Student: The target is plasmid stabilization protein: MSVRYTPRARRHLDGIAAFISAHNEEAARRVGVRIRETIELLAEFPRMGHKGTVSHTLEMVVPGLPFIVVYRVDSNGGQENLIVLGIYHCAQLRPAKSQ

The starting antibody Fv, numbered sequentially along each chain, is: VH: EVQLVESGGGLVQPGGSLRLSCAASGFTFSNYDMNWVRQAPGKGLEWVSYILYFWGVTYYADSVKGRFTISRDNAKNSLYLQMNSLRAEDTAVYYCARVSDLSPEGDYFDHWGQGTLVTVSS VL: DIQLTQSPSSLSASVGDRVTITCQASQDIDSYLNWYQQKPGKAPKLLIYDATTLQTGVPSRFSGSGSGTDFTFTISSLQPEDIATYYCQQEYDAYTFTFGGGTKVEIK

Modelled complex:
């Protein structure tokens, strides 16, 4: 299925890259590649993620890195798309409704 | 109830500096991206600056880059805007605005403060 | 940069009238368009996000439609409390949040 990034997810990717590249530009590149490879795999196997805290979302930990991809599969206009909603650091609390 | 209260506005001369504050309550401040939006007298809304809730990642409108600095103190539930090298065109009501929680549809400013007036005049 | 052109810049209508406001984007912005209401002397309030979805607590007389470059905001039956300026705002660009110029709505 096709992959789409929300503007939020794009800000997250660019923010992660900018933060890491201030210390190590090559590490930032490798992190970016690893995240994109994980997303490409999710586009092929969307059930690899687990149920997220937000209704109709899924989450996948990026292998070997402290990042979580939050996504959904959307049937917009009869087409199924993988929608990347955000990329979060595992140590950060996400906004959550506990009920 | 979500509340955002701006303060620190006032009269300042061109070239001067001001620091705006926004006190947040009624939500977990550290989990939300935040914005400053301004409105010159009799004019429309103009986005000023955006701060992500993690790693201090910031974005600015071209009109304020290099002069304004957005920051946050999550322990104090506070958002700040440091405004340097102020100009007459910076005269506006400045609003603090919260970005929506994780939404499948996108980002929008779901709660706004009442604003604080900054007047830059000789 | 993405420009948003609102039309009209102002309008007068009677209570009970249908009011229609348009917002045109300078490029395709998908559905990443929001509508805000600003009553005189008050802060803006979100009414509609993602072009068509009503924010919780917003009366059903407000609606939004459109995608791509052409968007419409409608008040099905204008009420006295709807006197305000209405702004469209794009969030398609990850780094900037452009507002339209606003539409002032008044009662005849």
């Amino acid at each position: 299925m096709s992959v789409r990034y929300t503007p939020r997810a794009r800000r997250h990717l660019d923010g992660i890259a900018a933060f890491i590249s201030a210390h190590n530009e090559e590490a930032a590149r490798r992190v970016g590649v690893r995240i994109r490879e994980t997303i490409e795999l999710l586009a092929e196997f969307p059930r690899m993620g687990h149920k997220g805290t937000v209704s109709h979302t899924l989450e996948m930990v990026v292998p070997g890195l402290p990042f979580i991809v939050v996504y959904r599969v959307d049937s917009n206009g009869g087409q199924e798309n993988l929608i990347v909603l955000g990329i979060y650091h595992c140590a950060q609390l996400r906004p959550a409704k506990s009920q | 109830e979500v509340q955002l209260v701006e303060s620190g506005g006032g009269l300042v001369q061109p070239g001067g500096s001001l620091r705006l504050s926004c006190a947040a309550s009624g939500f977990t401040f550290s989990n939300y991206d935040m914005n400053w939006v301004r409105q010159a007298p009799g004019k429309g809304l103009e986005w000023v600056s955006y701060i992500l809730y993690f790693w201090g990642v910031t974005y600015y409108a071209d009109s304020v880059k290099g002069r304004f600095t957005i920051s946050r103190d999550n322990a104090k539930n506070s958002l700040y805007l440091q405004m340097n090298s102020l100009r007459a065109e910076d005269t506006a009501v400045y609003y603090c605005a919260r970005v929506s929680d994780l939404s499948p549809e996108g980002d929008y400013f779901d709660h706004w403060g009442q604003g604080t007036l900054v007047t830059v005049s000789s | 940069d993405i420009q948003l052109t609102q039309s009209p810049s102002s309008l007068s209508a009677s209570v009970g009238d249908r009011v229609t406001i348009t917002c045109q984007a300078s490029q395709d912005i998908d559905s990443y368009l929001n509508w805000y209401q600003q009553k005189p002397g008050k802060a803006p309030k979100l009414l509609i996000y993602d072009a068509t979805t009503l924010q919780t607590g917003v009366p059903s007389r407000f609606s939004g439609s459109g995608s791509g470059t052409d968007f419409t905001f409608t008040i099905s039956s204008l009420q006295p409390e709807d006197i305000a300026t209405y702004y469209c705002q794009q969030e398609y660009d990850a780094y900037t949040f452009t507002f339209g110029g606003g539409t002032k709505v008044e009662i005849k």

Tutor: All structures and binding changes here are computed predictions, not laboratory measurements.

Student: The first round is heavy-chain F54E, replacing a ring that rests against target His12, Ile16 and Gln92. Stronger binder, weaker binder, or no change?

Tutor: No change is predicted, so the start remains the incumbent, our best design so far. The glutamate only grazes target Gln92, but its neighbours gain contacts with target Arg11 and His12, which may compensate.

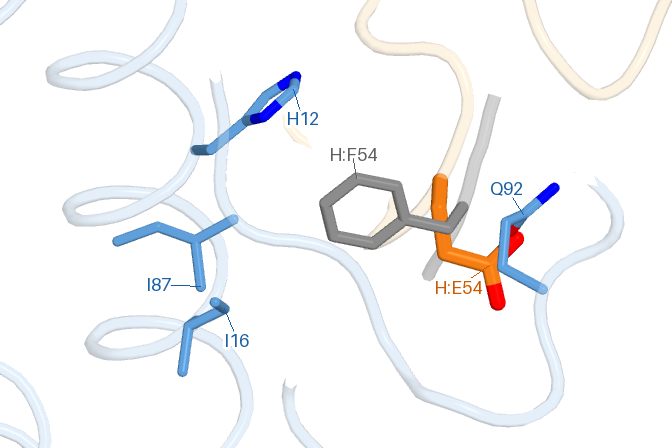
Heavy-chain F54E, with the old side chain gray, the new one orange, and target His12, Ile16, Ile87 and Gln92 blue. Here and below, any dashes link polar atoms that lie close in one sampled model; the text goes by what most predictions agree on, which may be fewer bonds.

Student: How does heavy-chain F54L with V99M and S103D stack up? The valine and serine both brush target Arg8, and the serine also Leu85.

Tutor: Roughly level in the predictions. The leucine meets target Ile16 and His89. The aspartate forms a salt bridge with target Lys97, perhaps offset by light-chain Asp30 losing its bridge to target Arg4.

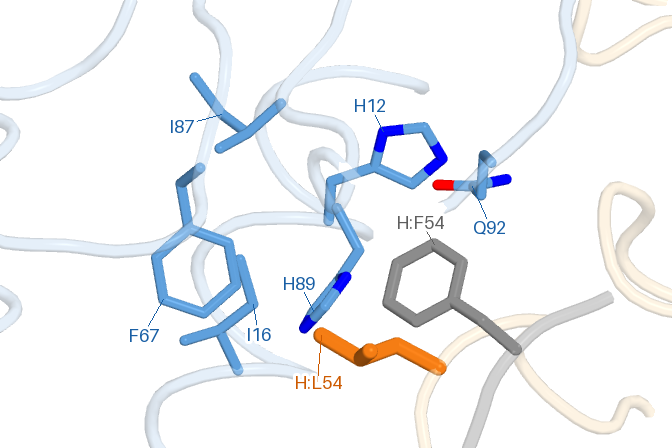
Heavy-chain F54L beside target His12, Ile16, His89 and Gln92.

Student: Heavy-chain Y53R replaces a ring against target Tyr88 and Gln92, while light-chain E91D shortens an acid grazing target Pro7. Does this bind less or more avidly?

Tutor: About equally, as modelled. The aspartate still grazes target Pro7. The arginine sits near the like charge of target Arg8, a cost that new packing elsewhere may balance.

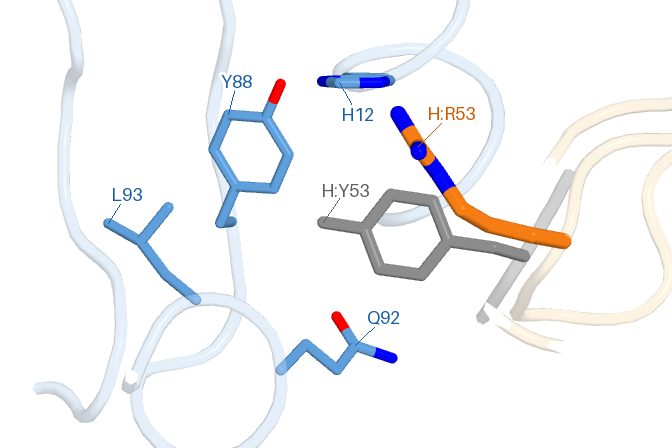
Heavy-chain Y53R with target His12, Tyr88, Gln92 and Leu93.

Student: Next come heavy-chain F54W and S100T with light-chain Y32L. The serine has a backbone hydrogen bond to target Arg8, and the tyrosine lies against target Pro7. Is binding tighter?

Tutor: No, predicted binding is essentially unchanged. Both contacts survive, so neither seems to need its original side chain. The tryptophan leans on target Gln92.

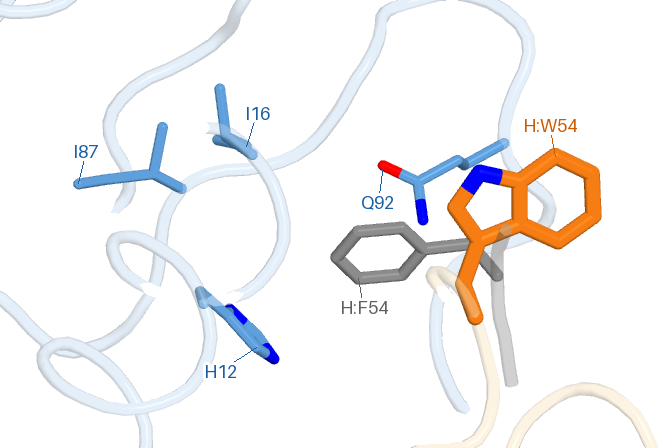
Heavy-chain F54W near target His12, Ile16, Ile87 and Gln92.

Student: Summarise heavy-chain V99A with light-chain A94P. That valine skims target Arg8; the light-chain alanine contacts target Pro7 and Arg10, with a backbone hydrogen bond to Arg11.

Tutor: Unaltered binding is expected. Heavy-chain Ala99 makes no lasting contact, but there is little to lose. The proline preserves the target Arg10 contact and Arg11 bond, which probably explains the tolerance.

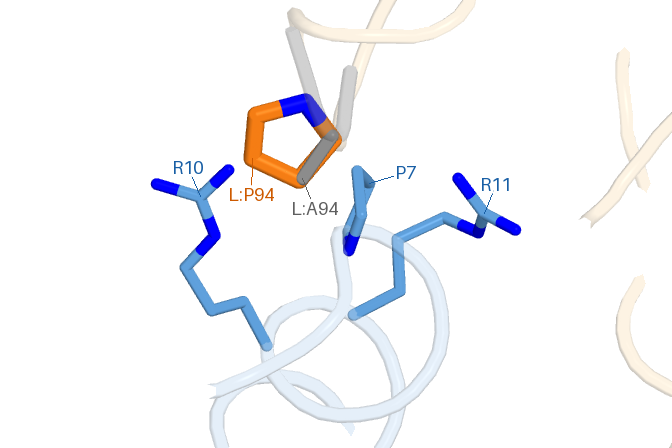
Light-chain A94P with target Pro7, Arg10 and Arg11.

Student: Heavy-chain V57A trims a side chain resting on target Gly15. Does it gain or lose affinity?

Tutor: Neither; computed affinity is conserved, and the start is still the incumbent. The alanine hardly reaches target Gly15, but heavy-chain Trp55 now covers that residue, possibly making up the difference.

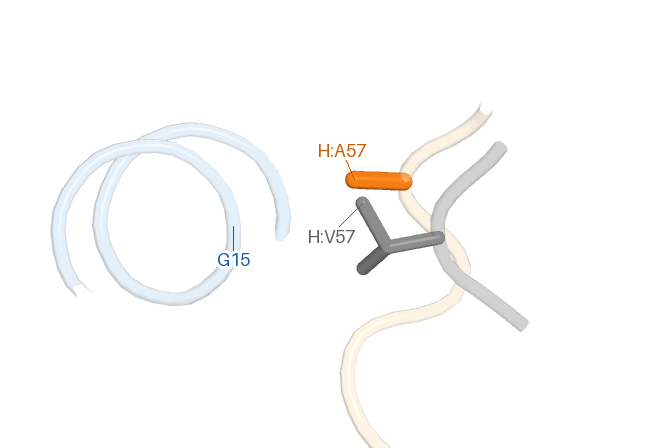
Heavy-chain V57A beside target Gly15.

Student: Light-chain E91D and Y92G change two residues that only brush target Pro7. Stronger, weaker, or no change?

Tutor: A stronger binder is predicted, and this becomes the incumbent. Both new residues touch the target only lightly, so their own contacts don't explain it. Removing the ring may let the loops resettle: heavy-chain Tyr59 now meets target Arg11, and heavy-chain Pro104 meets target Leu85. Neither mutation is tried alone, so the credit goes to the pair.

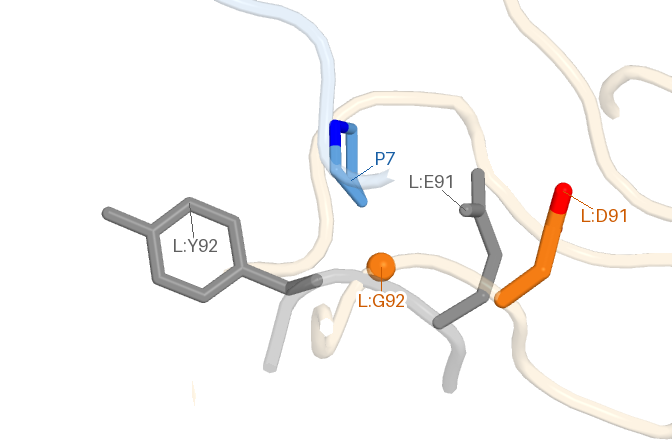
Light-chain Y92G and E91D near target Pro7.

Student: Heavy-chain Y59E and light-chain Y32M replace the rings on target Arg11 and Pro7, respectively. How does that compare with the incumbent?

Tutor: It falls behind in predicted binding. The methionine still reaches target Pro7, but the glutamate finds no stable partner. Losing the ring against the arginine is a plausible cause; an opposite charge doesn't guarantee a salt bridge.

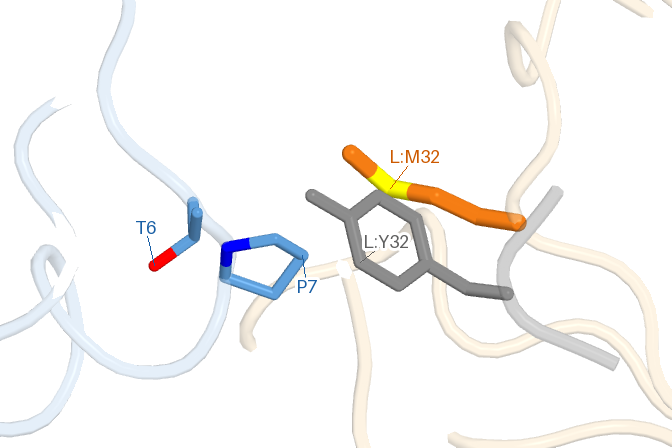
Light-chain Y32M with target Thr6 and Pro7.

Student: Heavy-chain P104R replaces the proline on target Leu85, and light-chain G92A the glycine skimming target Pro7 and Arg10. Less avid or more?

Tutor: Less avid, by prediction. The arginine makes a backbone hydrogen bond to target Arg8, and the alanine grazes target Pro7. Extra positive charge may suit this arginine-rich surface poorly, or the light-chain loop may need glycine's flexibility.

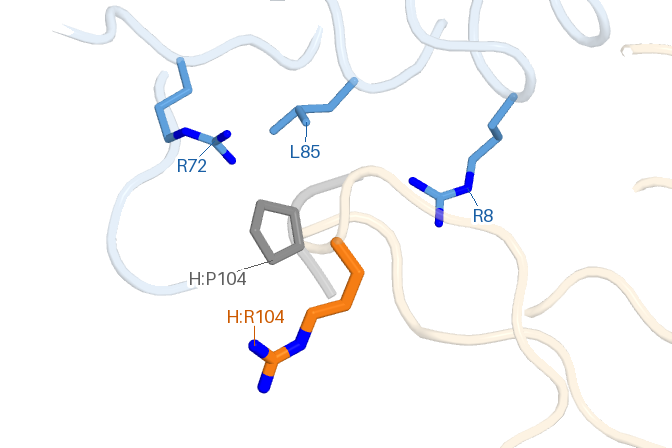
Heavy-chain P104R among target Arg8, Arg72 and Leu85.

Student: Heavy-chain Y59F and P104A alter the residues lying against target Arg11 and Leu85. Does this bind more tightly?

Tutor: No, modelled binding is about the same, although the binder shifts on the target. The alanine makes only glancing contacts. Phenylalanine stays against target Arg11, suggesting that the ring is enough for that contact.

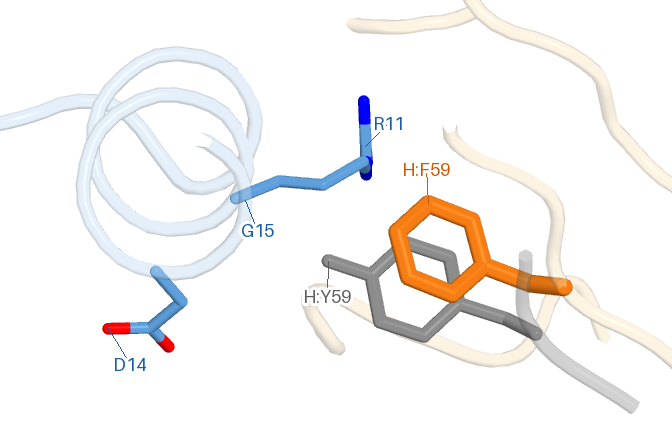
Heavy-chain Y59F with target Arg11, Asp14 and Gly15.

Student: Heavy-chain L52Y replaces a leucine touching target His12. What is the consequence for binding?

Tutor: Enhanced binding is predicted, and the mutation joins the incumbent. Tyrosine keeps the packing and adds hydrogen bonds to target His12 and Gln92. As a lone mutation it earns the credit, probably because its hydroxyl engages polar partners that leucine cannot.

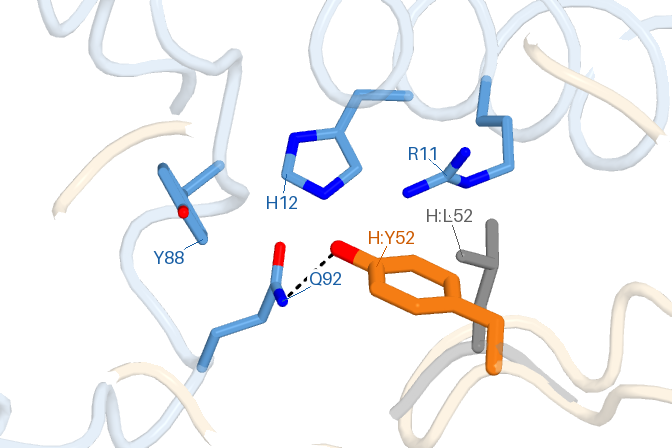
Heavy-chain L52Y among target Arg11, His12, Tyr88 and Gln92.

Student: Now take heavy-chain P104G with light-chain Y95N. The proline contacts target Val54 and has a backbone hydrogen bond to Arg8; the tyrosine lies against target Asp14 and hydrogen-bonds to it. Is affinity gained or lost?

Tutor: Much predicted affinity is lost. The glycine only brushes target Arg8, the asparagine has no settled contact, and the binder shifts, with heavy-chain Tyr52 losing both hydrogen bonds. A looser loop and a missing ring could both contribute.

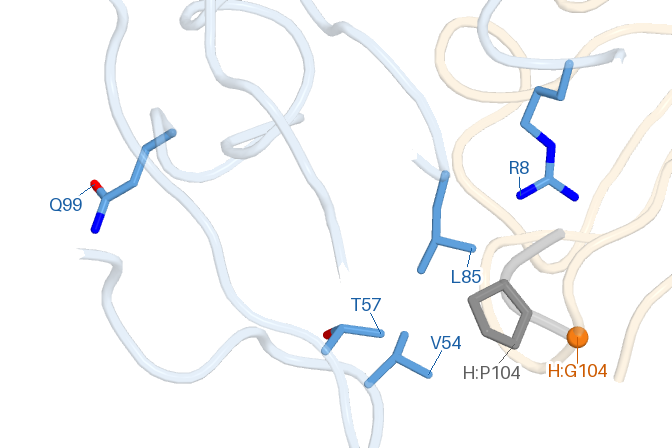
Heavy-chain P104G near target Arg8, Val54 and Leu85.

Student: Where would you sort heavy-chain W55K, P104A and D107E: stronger, weaker, or no change? Besides that same proline, they replace a tryptophan covering target Gly15, Ile16, Phe19, Phe67 and His89, and an aspartate bridging target Arg8 and Arg11.

Tutor: Far weaker, as computed, with the binder repositioned. The glutamate keeps both salt bridges and the alanine skims target Arg72 and Leu85, but the lysine holds on to nothing. Since P104A is tolerated in an earlier round, the likeliest cause is swapping a large ring for a charge at a mostly hydrophobic patch.

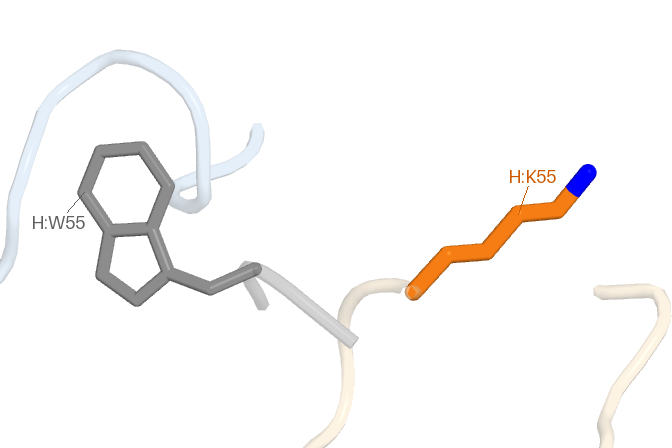
Heavy-chain W55K, with the old binder laid onto the new pose and no target residue close enough to draw.

Student: How does heavy-chain G106M with light-chain A94P and Y95F stack up? The glycine has a backbone hydrogen bond to target Arg8, the alanine meets target Pro7, Arg10 and Arg11, and the tyrosine bonds to target Asp14.

Tutor: It comes out ahead in predicted binding, and all three carry forward. Methionine and proline retain their predecessors' contacts. Phenylalanine stays against target Asp14, which now hydrogen-bonds to heavy-chain Tyr59 instead. Salt bridges appear from light-chain Asp91 to target Arg11 and from heavy-chain Asp101 to target Lys97. These indirect gains may explain the result, though no single mutation can claim it.

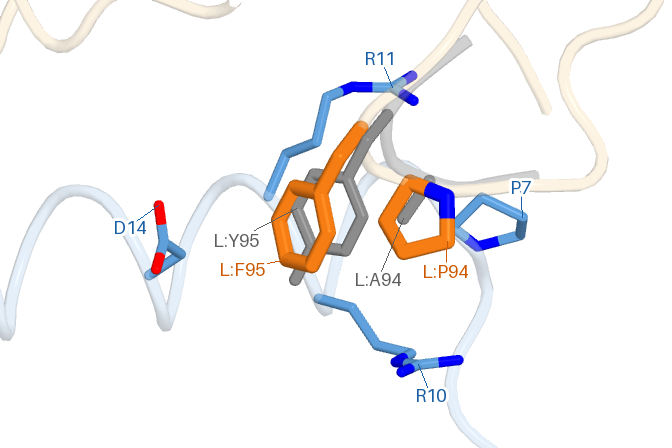
Light-chain A94P and Y95F with target Pro7, Arg10, Arg11 and Asp14.

Student: Heavy-chain Y53L replaces a tyrosine hydrogen-bonded to target Gln92. With it, light-chain D91S and P94L replace the acid and proline that both bond to target Arg11. Less avid or more?

Tutor: Much less avid, the predictions say. Both leucines still touch the target and the serine brushes it, but all three polar links vanish, as do the hydrogen bonds of heavy-chain Tyr52. Nonpolar contact apparently cannot replace that network.

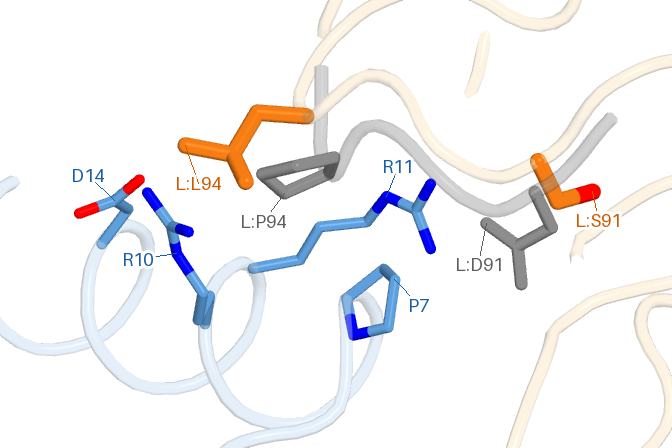
Light-chain P94L and D91S beside target Pro7, Arg10, Arg11 and Asp14.

Student: Consider heavy-chain Y52E, M106G and Y108P. The first tyrosine bonds to target His12 and Gln92, the methionine has the backbone bond to target Arg8, and the other tyrosine has no regular partner. Is binding tighter?

Tutor: No, it is predicted to be weaker. Glycine keeps the backbone bond, but the glutamate merely grazes target Gln92. That fits the earlier benefit of heavy-chain Tyr52, although the glycine or the proline, which stays off the target, might also disturb their loop.

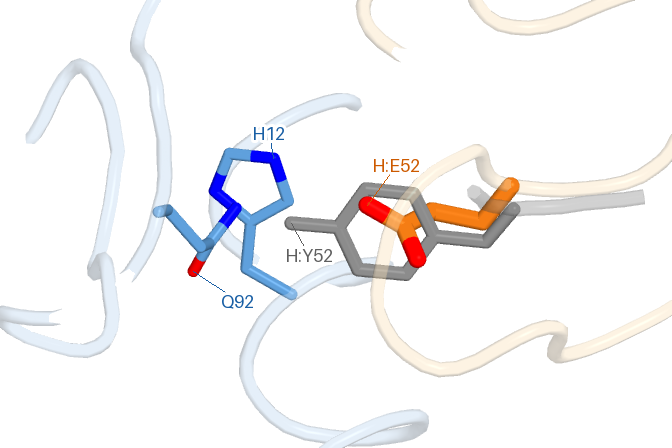
Heavy-chain Y52E with target His12 and Gln92.

Student: Heavy-chain W55F changes the ring on the target's hydrophobic patch, and light-chain Y32M the ring on target Pro7. Does affinity rise or fall?

Tutor: Computed affinity falls. The methionine contacts target Thr6 and Pro7. Phenylalanine keeps target Ile16, Phe19 and His89 but misses Gly15 and Phe67, so it may be too small. However, both rounds containing light-chain Y32M fare worse, so that mutation could share the blame.

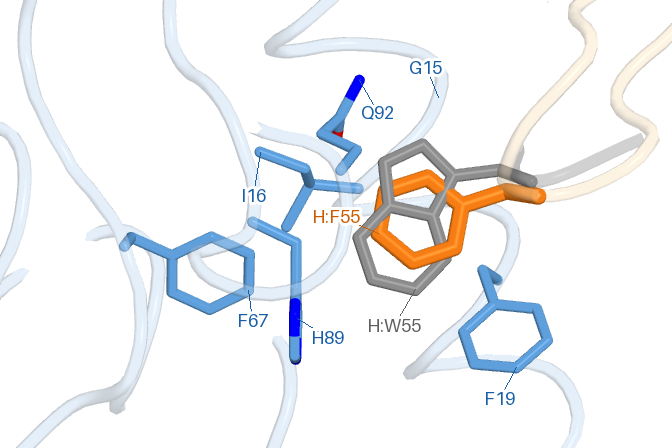
Heavy-chain W55F among target Gly15, Ile16, Phe19, Phe67 and His89.

Student: Summarise heavy-chain Y59T with light-chain Y32I and P94L. The heavy-chain tyrosine spans target Arg11 and Asp14. Both light-chain residues touch target Pro7, and the proline also meets Arg10 and Arg11.

Tutor: Greatly reduced binding is expected. Isoleucine keeps target Pro7, but threonine loses touch with the target. Leucine lies against target Arg10 and Asp14 without the backbone bond to Arg11. A poorer hold on that arginine is a likely cause.

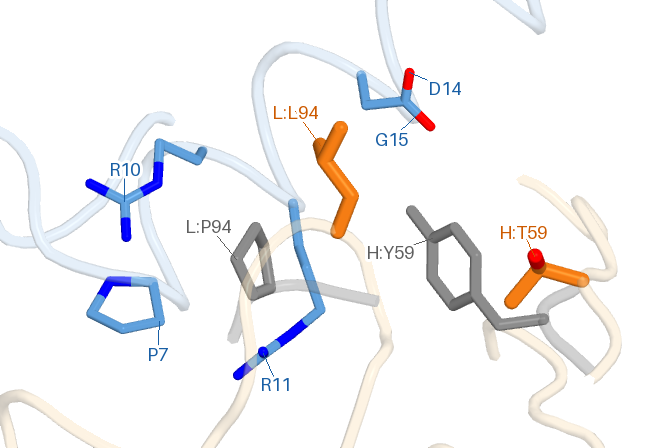
Light-chain P94L and heavy-chain Y59T with target Pro7, Arg10, Arg11 and Asp14.

Student: Which design is best overall?

Tutor: The incumbent carrying heavy-chain L52Y and G106M with light-chain E91D, Y92G, A94P and Y95F. It is predicted to bind far better than the start, with a confidently modelled interface.

Its sequence is: VH: EVQLVESGGGLVQPGGSLRLSCAASGFTFSNYDMNWVRQAPGKGLEWVSYIYYFWGVTYYADSVKGRFTISRDNAKNSLYLQMNSLRAEDTAVYYCARVSDLSPEMDYFDHWGQGTLVTVSS VL: DIQLTQSPSSLSASVGDRVTITCQASQDIDSYLNWYQQKPGKAPKLLIYDATTLQTGVPSRFSGSGSGTDFTFTISSLQPEDIATYYCQQDGDPFTFTFGGGTKVEIK

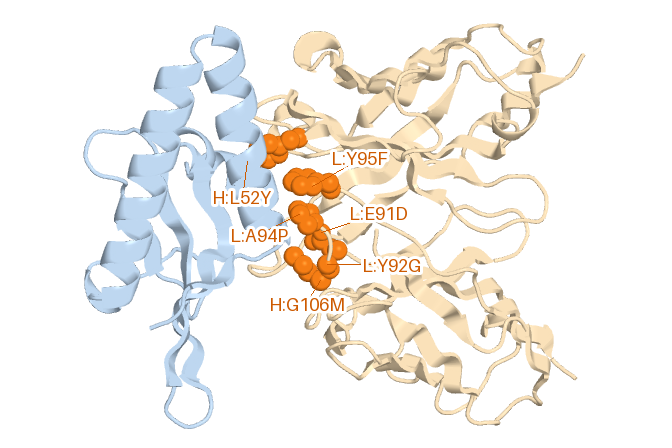
The whole final complex, with the target pale blue, the binder pale orange, and side chains that differ from the start as orange spheres.

Student: So what does this target want from a binder?

Tutor: The predictions favor aromatic rings along the target's helical face and its surroundings. Heavy-chain Trp55 covers the hydrophobic patch around target Ile16, Phe19 and Phe67. Heavy-chain Tyr52, the one gain traced to a single mutation, hydrogen-bonds to target His12 and Gln92. Heavy-chain Tyr59 and light-chain Phe95 supply rings around target Arg11 and Asp14.

They also favor acids facing the target's positive charges: heavy-chain Asp107 for target Arg8 and Arg11, light-chain Asp91 for target Arg11, and heavy-chain Asp101 and Glu105 for target Lys97 and Arg72. Loop shape seems to matter too, with backbone bonds from heavy-chain Ser103, Pro104 and Met106 to target Arg8, and from light-chain Pro94 to target Arg11.

Heavy-chain position 54 tolerates varied side chains. The predictions disfavor shrinking or charging heavy-chain Trp55, putting arginine at heavy-chain 104 or leucine at light-chain 94, and removing the rings at heavy-chain 52 and 59 or light-chain 95. Those warnings come from combined mutations, so each remains an inference.